# Substitutions in a minibinder for a peptidase A2 domain-containing protein

The target is a peptidase A2 domain-containing protein from the Microgenomates group.

Target sequence: MKLPYYLAPGQPRSAGIPFVKVIYKNKTKKTTPVLTLVDSGAQVSYAPLDFALWLGIKVDHKHPLDLRGFNNVVTTCYPGLTTLEIDGRDIEIPVYYGGAANLQCILGQDPFFDLVKITFERYNNLFSIDWLIKSTKIN

Starting binder: SKAYEAERAVLEAVIKYKKPDKVNALLDKMAKEGFNKKLLEEAKKVAKKVLEEYDKSDELFDKYFEELRKIAEKIGKDYEEKVKNQ

In silico complex, binder last:
């Protein structure tokens, strides 16, 4: 899939961000589509704790990770196995849940970047996500 | 809102701490802050069931977690109603 860098109305081109819409799912519960940052600098995927609470996702307390914010605020996050729908395709990966409702949703390296080839063409205001063969579900 | 924060706090206690004494300590703190004690005692009982099933049964975990979410919602709404009627 090819996507433009996201621009909020009235923002300059320099403010473009590689967001993709993701639906977070567990069993019969799901979110609306949520703008999620594709972030090669993040080791794992993150979402607000509220998503886990709403979806009823069991988190693993034995494997915490700390997310350090730009202002040195540290948020402890815990992994929970989550189904993500991206471009009509479902994947099941750990997402690290923590923080307040406004925590940035992030797709990070492990394991998401192992499932896809991502090409950033910021100069062209485009990025692409190309799925590898191992997806087990298509919506 | 203060109602949403109460609901979140109850659910977060079970998910984050996963230990009955820590969950009960949080709920006792909420009682001291003026949240409905009867609803908090109901929450303690259901939270114990959630924790007991956490690693045993996905089906029973889902059932009891949903029950707890409903009680947590009532706790928040009850508090909001008290504040509105002052």
């Amino acid at each position: 899939m090819k996507l433009p860098y996201y621009l909020a109305p009235g923002q300059p081109r320099s403010a473009g961000i590689p967001f993709v819409k993701v639906i977070y799912k567990n069993k019969t519960k799901k979110t609306t589509p949520v703008l999620t940052l594709v972030d090669s600098g993040a080791q794992v995927s993150y979402a607000p704790l509220d998503f886990a609470l709403w979806l009823g996702i069991k988190v693993d307390h034995k494997h915490p990770l700390d997310l350090r914010g730009f202002n040195n605020v540290v948020t402890t996050c815990y992994p929970g196995l989550t189904t993500l729908e991206i471009d009509g395709r479902d994947i099941e990966i750990p997402v690290y849940y923590g923080g307040a409702a406004n925590l940035q949703c992030i797709l990070g390296q492990d394991p998401f970047f192992d499932l896809v080839k991502i090409t950033f063409e910021r100069y062209n205001n485009l990025f692409s996500i190309d799925w590898l063969i191992k997806s087990t579900k298509i919506n | 809102s203060k109602a949403y924060e109460a609901e979140r706090a109850v659910l977060e206690a079970v998910i984050k701490y996963k230990k009955p004494d820590k969950v009960n300590a949080l709920l006792d703190k909420m009682a001291k802050e003026g949240f409905n004690k009867k609803l908090l005692e109901e929450a303690k009982k259901v939270a114990k069931k959630v924790l007991e099933e956490y690693d045993k049964s996905d089906e029973l975990f889902d059932k009891y977690f949903e029950e707890l979410r409903k009680i947590a919602e009532k706790i928040g709404k009850d508090y909001e109603e008290k504040v509105k009627n002052q």

All structures and effects described here come from computational prediction, not measurement.

## Mutant 1

In the starting binder, the first parent, Lys18 touches target His61 and Phe61 touches target Lys58. Binder Asp62 and Glu66 form salt bridges with target Lys27 and Lys29, respectively. What does Lys18Glu/Phe61Gln/Asp62Gln/Glu66Leu do?

Prediction: It comes out far behind, with no reliable placement on the target. Removing acids that face lysines may contribute, though no substitution is isolated.

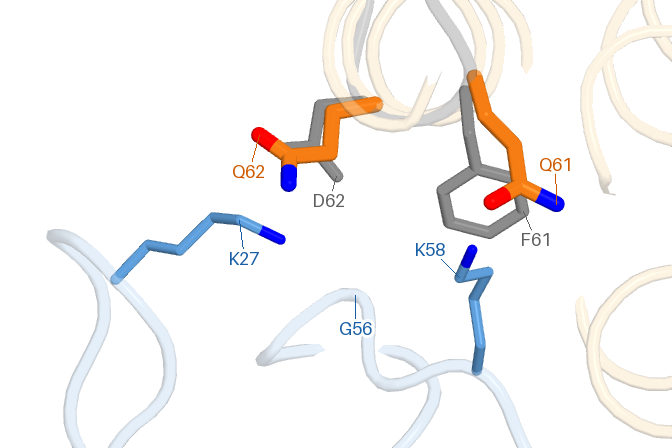
Asp62Gln and Phe61Gln, overlaid on the parent's pose near target Lys27, Gly56 and Lys58, with old side chains gray, new ones orange and target residues blue. Throughout, dashed lines are the polar contacts of just the one model drawn; only those that persist from model to model count as bonds in the text.

## Mutant 2

Binder Tyr4 hydrogen-bonds to target Asp50, Leu11 rests on target Leu53, and Lys16 makes a backbone hydrogen bond with target His61. How does Tyr4Met/Leu11Val/Lys16Ala/Glu66Lys fare, given that Glu66 pairs with target Lys29?

Prediction: It is a much poorer predicted binder, with an uncertain pose. Setting lysine against lysine is one plausible cause.

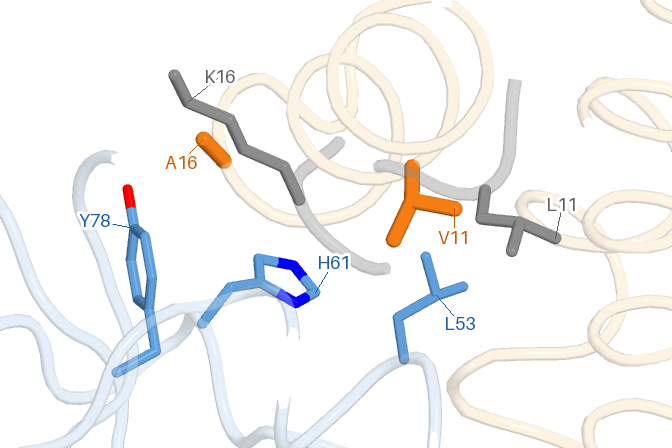
Lys16Ala and Leu11Val with target Leu53, His61 and Tyr78.

## Mutant 3

Binder Phe65, in helix 4, lies against target Leu53 and Gly56. What follows from Phe65Leu?

Prediction: The substitution is computed to be strongly unfavorable, and no dependable complex emerges. In these surroundings, leucine may not fill the space the ring leaves.

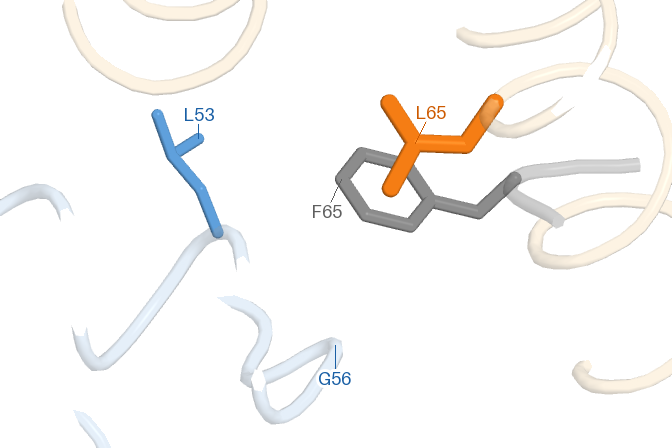
Phe65Leu with target Leu53 and Gly56.

## Mutant 4

Binder Leu11, in helix 1, also meets target Leu53. Does Leu11Ile matter?

Prediction: It falls far behind, and its position on the target is unresolved. Isoleucine is equally hydrophobic but branches nearer the backbone, so shape may be the difficulty in this parent.

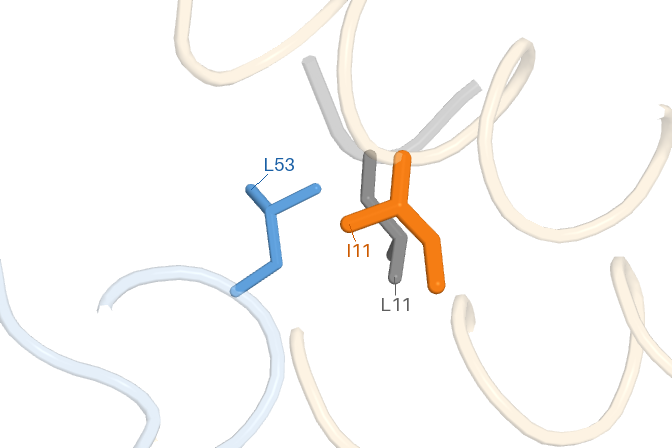
Leu11Ile with target Leu53.

## Mutant 5

Binder Lys16 sits in a loop and has a backbone hydrogen bond with target His61. What is the effect of Lys16Val?

Prediction: The mutant is a better predicted binder and becomes the parent. Val16 packs against target Leu49 in place of the hydrogen bond. A compact nonpolar side chain probably suits this hydrophobic spot better than a long, charged one.

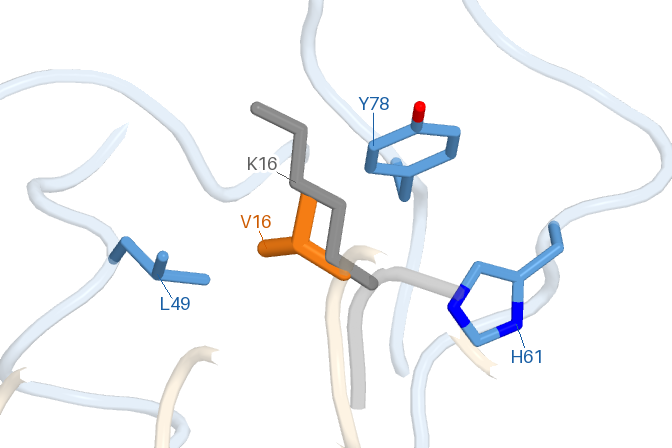
Lys16Val with target Leu49, His61 and Tyr78.

## Mutant 6

Binder Ile15 touches target Leu53 and Val59 and makes a backbone hydrogen bond with target His61. Binder Tyr17, Leu40 and Leu68 have no consistent target contact. Where does Ile15Leu/Tyr17Pro/Leu40Val/Leu68Phe land?

Prediction: It comes out ahead and is carried forward. Leu15 loses the hydrogen bond but covers target Ala52, Leu53 and Val59. Binder Pro17 meets target His61, and Val16 reaches target Tyr78. Val40 and Phe68 make no lasting target contact, while binder Lys18 leaves target His61 and Phe65 leaves target Leu53. A snugger, stiffer loop could explain the gain, but the credit belongs to the set.

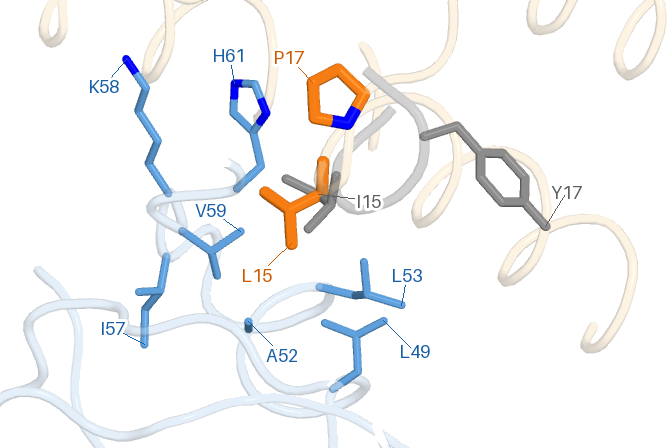
Ile15Leu and Tyr17Pro with target Leu49, Ala52, Leu53, Val59 and His61.

## Mutant 7

Binder Leu11 now touches target Leu53 and Trp54, and Asp55 pairs with target Lys62. Binder Glu66 pairs with target Lys29, while Arg69 lies near that same positive charge and rests on target Trp54. What happens with Leu11Glu/Asp55Gly/Glu66Asp/Arg69Phe?

Prediction: The set is computed to be highly unfavorable, leaving the pose in doubt. Burying an acid against hydrophobic residues may outweigh any relief of repulsion at position 69.

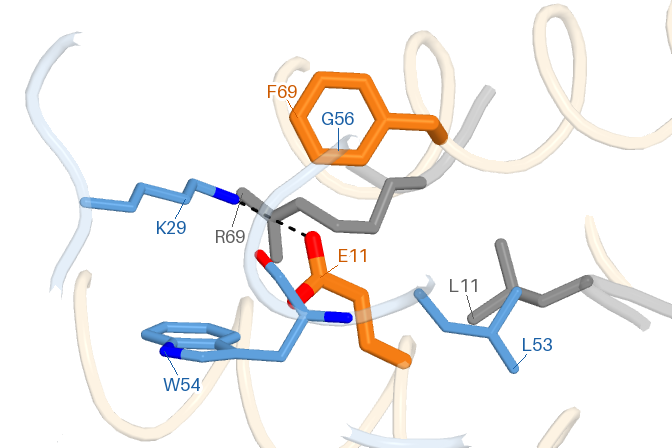
Arg69Phe and Leu11Glu with target Lys29, Leu53, Trp54 and Gly56.

## Mutant 8

Binder Glu12, Pro17 and Phe65 touch target Leu49, His61 and Gly56, respectively. How does Glu12Asp/Pro17Asp/Phe65Met compare?

Prediction: It trails the parent by a wide margin and finds no convincing placement. A shorter reach at 12 and a looser loop at 17 are possible reasons.

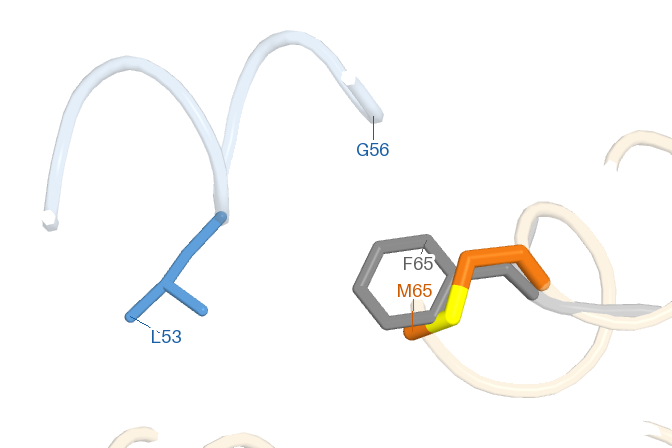
Phe65Met, overlaid on the parent's pose near target Leu53 and Gly56.

## Mutant 9

Binder Phe65 contacts only target Gly56 in this parent. What does Phe65Leu do here?

Prediction: The result is a far poorer predicted binder. Leu65 still touches target Gly56, so the contacts do not explain the drop.

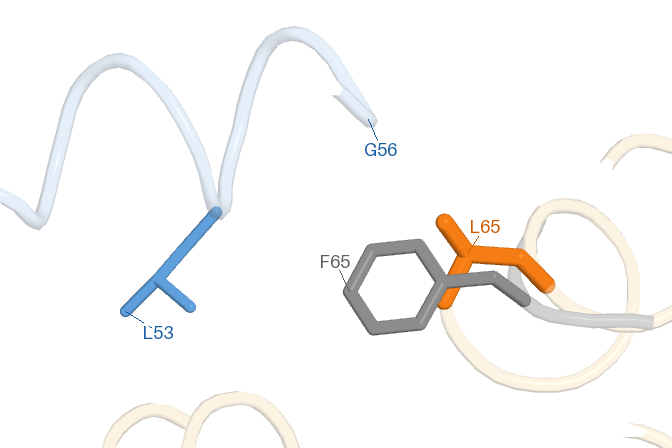
Phe65Leu with target Leu53 and Gly56.

## Mutant 10

Binder Arg8, in helix 1, packs against target Asp50, forms a salt bridge with it and hydrogen-bonds to the backbone of target Gly99. What about Arg8Gln?

Prediction: It comes out far behind, without a trustworthy pose. Glutamine can donate hydrogen bonds, but probably lacks the charge and length this site calls for.

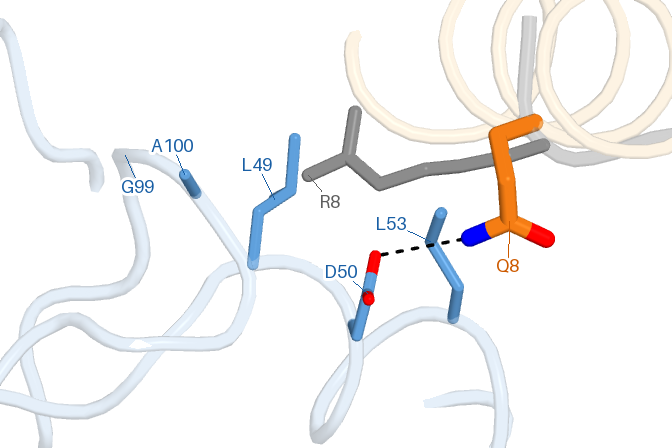
Arg8Gln with target Leu49, Asp50, Leu53, Gly99 and Ala100.

## Mutant 11

Binder Leu15 covers target Ala52, Leu53 and Val59, and Val16 touches target Leu49 and Tyr78. Binder Tyr54, in helix 3, lies on target Lys58 and His61, with backbone-involving hydrogen bonds to target Lys58 and Val59. With Glu66 still paired to target Lys29, how does Leu15Glu/Val16Ala/Tyr54Glu/Glu66Asp perform?

Prediction: The combination is computed to be very unfavorable, and docking is uncertain. Replacing large packing residues with acids likely strips away much of the hydrophobic contact.

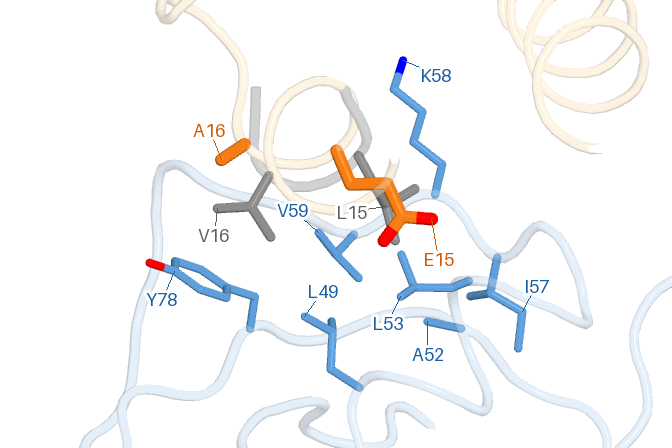
Leu15Glu and Val16Ala, overlaid on the parent's pose near target Leu49, Ala52, Leu53, Val59 and Tyr78.

## Mutant 12

Binder Leu11 touches target Leu53 and Trp54, Phe61 touches target Lys58, and Phe65 touches target Gly56. What results from Leu11Ile/Phe61Tyr/Phe65Leu?

Prediction: This mutant comes out ahead and takes over as parent. Ile11 only grazes target Leu53, Tyr61 stays on target Lys58, and Leu65 meets target Leu53 as well as Gly56. Binder Leu15 trades target Ala52 for Leu49, and Arg69 reaches target Leu53. Target Asp50 loses its hydrogen bond to binder Tyr4 and its packing with Arg8, though the salt bridge stays.

Leu11Ile and Phe65Leu each fared badly alone in earlier parents. They may repack around target Leu53 together, or depend on Tyr61, which is not tested alone.

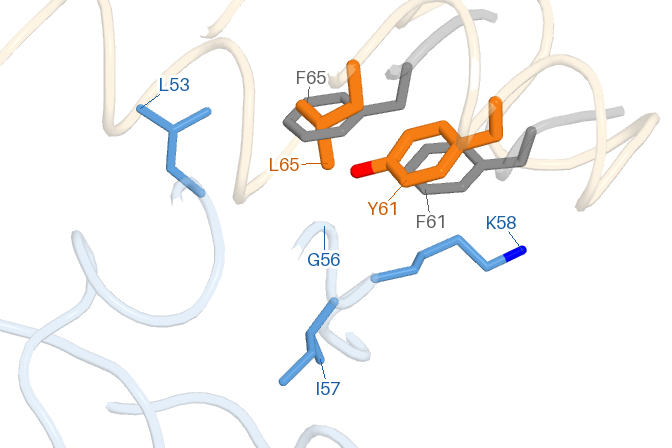
Phe65Leu and Phe61Tyr with target Leu53, Gly56, Ile57 and Lys58.

## Mutant 13

Binder Arg8 bonds with target Asp50 and the backbone of target Gly99. How does Arg8Gly affect the complex?

Prediction: It is a much poorer predicted binder. Gly8 makes no persistent contact, although binder Ile11 settles onto target Leu53. As with glutamine, the lost charge pair is a likely cause, and glycine may also loosen the helix.

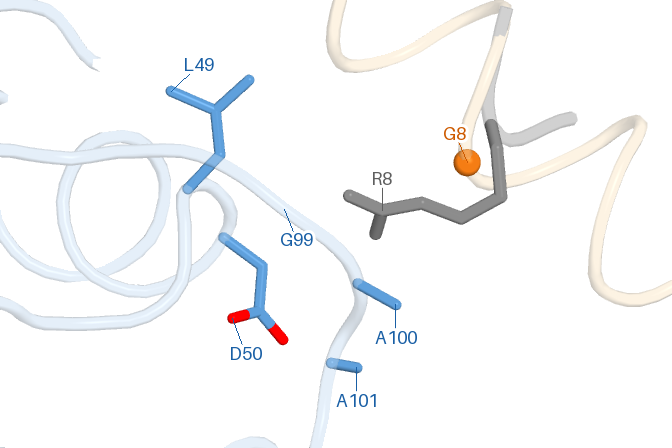
Arg8Gly with target Leu49, Asp50, Gly99, Ala100 and Ala101.

## Mutant 14

Binder Arg8 engages target Asp50 and Gly99, Val16 touches target Tyr78, and Pro17 touches target His61. Binder Tyr54 packs and hydrogen-bonds along target Lys58, Val59 and His61. What comes of Arg8Leu/Val16His/Pro17Gln/Tyr54Leu?

Prediction: It lands far behind, with no credible pose. Losing Arg8 could be enough, judging by the single substitutions there, so this says little about the other positions.

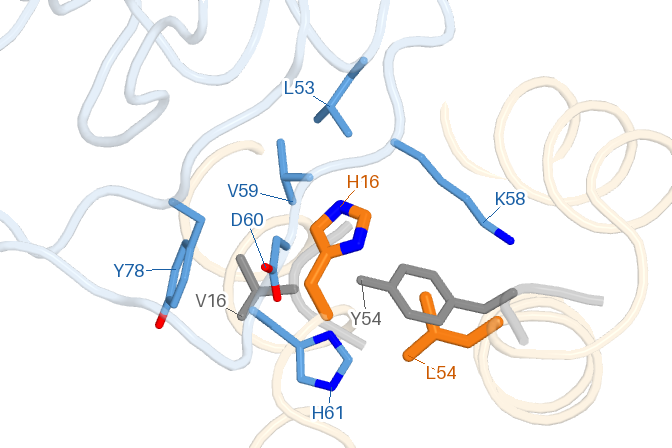
Tyr54Leu and Val16His with target Leu53, Lys58, Val59, Asp60, His61 and Tyr78.

## Mutant 15

Binder Leu15, in helix 1, lies against target Leu49 and Leu53. What does Leu15Asn do?

Prediction: The change is computed to be sharply unfavorable, and the binder's placement becomes unclear. Asparagine is close to leucine in size, but its polar amide probably finds no partner between these leucines.

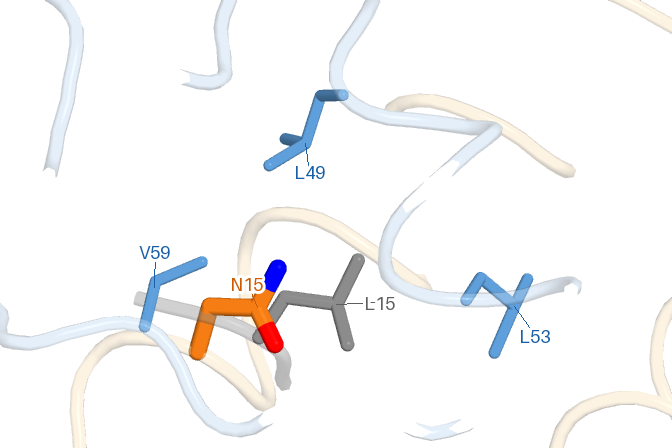
Leu15Asn, overlaid on the parent's pose near target Leu49, Leu53 and Val59.

## Mutant 16

Binder Ile11 grazes target Leu53, Glu12 touches target Leu49, Tyr61 touches target Lys58, and Leu65 touches target Leu53 and Gly56. How does Ile11Lys/Glu12Asp/Tyr61Phe/Leu65Phe turn out?

Prediction: It is a far poorer predicted binder. Asp12 and Phe61 keep their partners, and binder Leu15 regains target Ala52. Binder Phe65 and Arg69 lose target Leu53, while Lys11 packs against it. Bringing a charge to this hydrophobic residue may be costly, though the cause is not isolated.

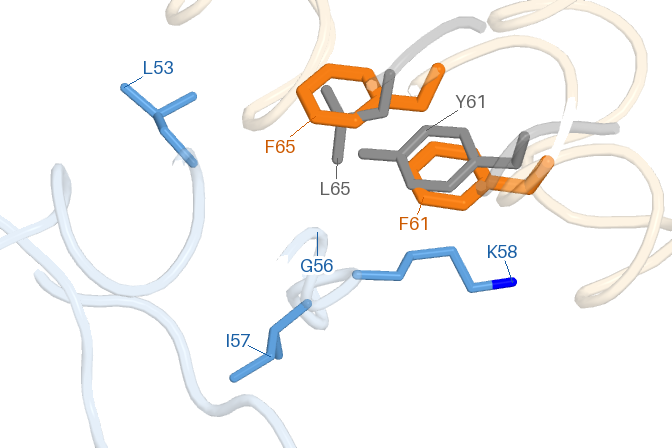
Leu65Phe and Tyr61Phe with target Leu53, Gly56, Ile57 and Lys58.

## Mutant 17

Binder Glu66, in helix 4, forms a salt bridge with target Lys29. What is expected of Glu66Leu?

Prediction: It comes out far behind. Leu66 merely brushes target Lys29 and cannot pair with its charge. The acid may also be needed to offset binder Arg69 nearby.

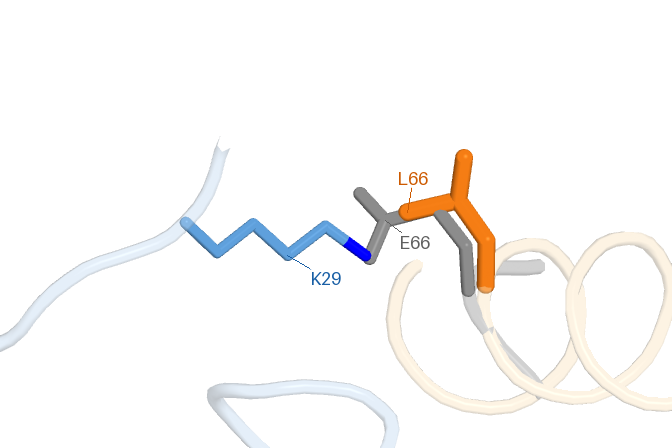
Glu66Leu with target Lys29.

## The final design

Mutant 12 is the best overall, a far better predicted binder than the start, with a confidently modelled interface. It carries Leu11Ile/Ile15Leu/Lys16Val/Tyr17Pro/Leu40Val/Phe61Tyr/Phe65Leu/Leu68Phe.

Final sequence: SKAYEAERAVIEAVLVPKKPDKVNALLDKMAKEGFNKKLVEEAKKVAKKVLEEYDKSDELYDKYLEEFRKIAEKIGKDYEEKVKNQ

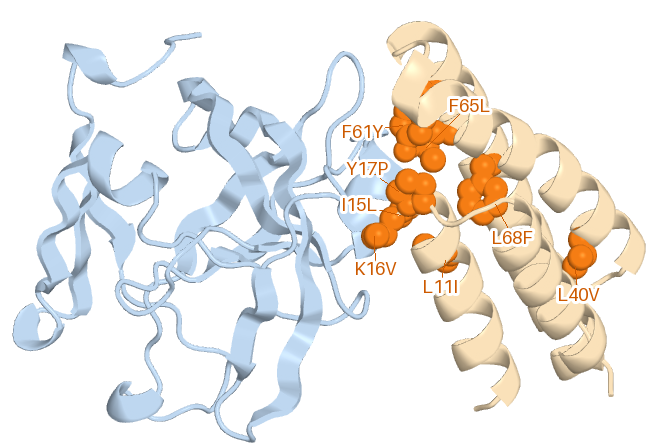
The final complex, with the target pale blue, the binder pale orange and side chains that differ from the start as orange spheres.

## What the target wants

The predictions favor hydrophobic cover for target Leu49 and Leu53, provided mainly by binder Leu15, Leu65 and Phe68, with help from the stems of Glu12 and Arg69. In the binder's loop, compact nonpolar Val16 and Pro17 meet target Tyr78 and His61. Aromatic binder Tyr54 and Tyr61 lie against target Lys58, with Tyr54 adding hydrogen bonds.

Around this core, the predictions favor complementary charges. Single substitutions support arginine at binder position 8, facing target Asp50 and Gly99, and glutamate at 66, facing target Lys29. Binder Asp58 and Asp62 pair with target Lys58 and Lys27, but neither is tested alone.

The changes to avoid, by these predictions, are removing Arg8 or Glu66, making position 15 polar and, less certainly, charging position 11. Even conservative swaps at 11 and 65 are unfavorable alone and favorable only in combination, so they are best judged together with their neighbors.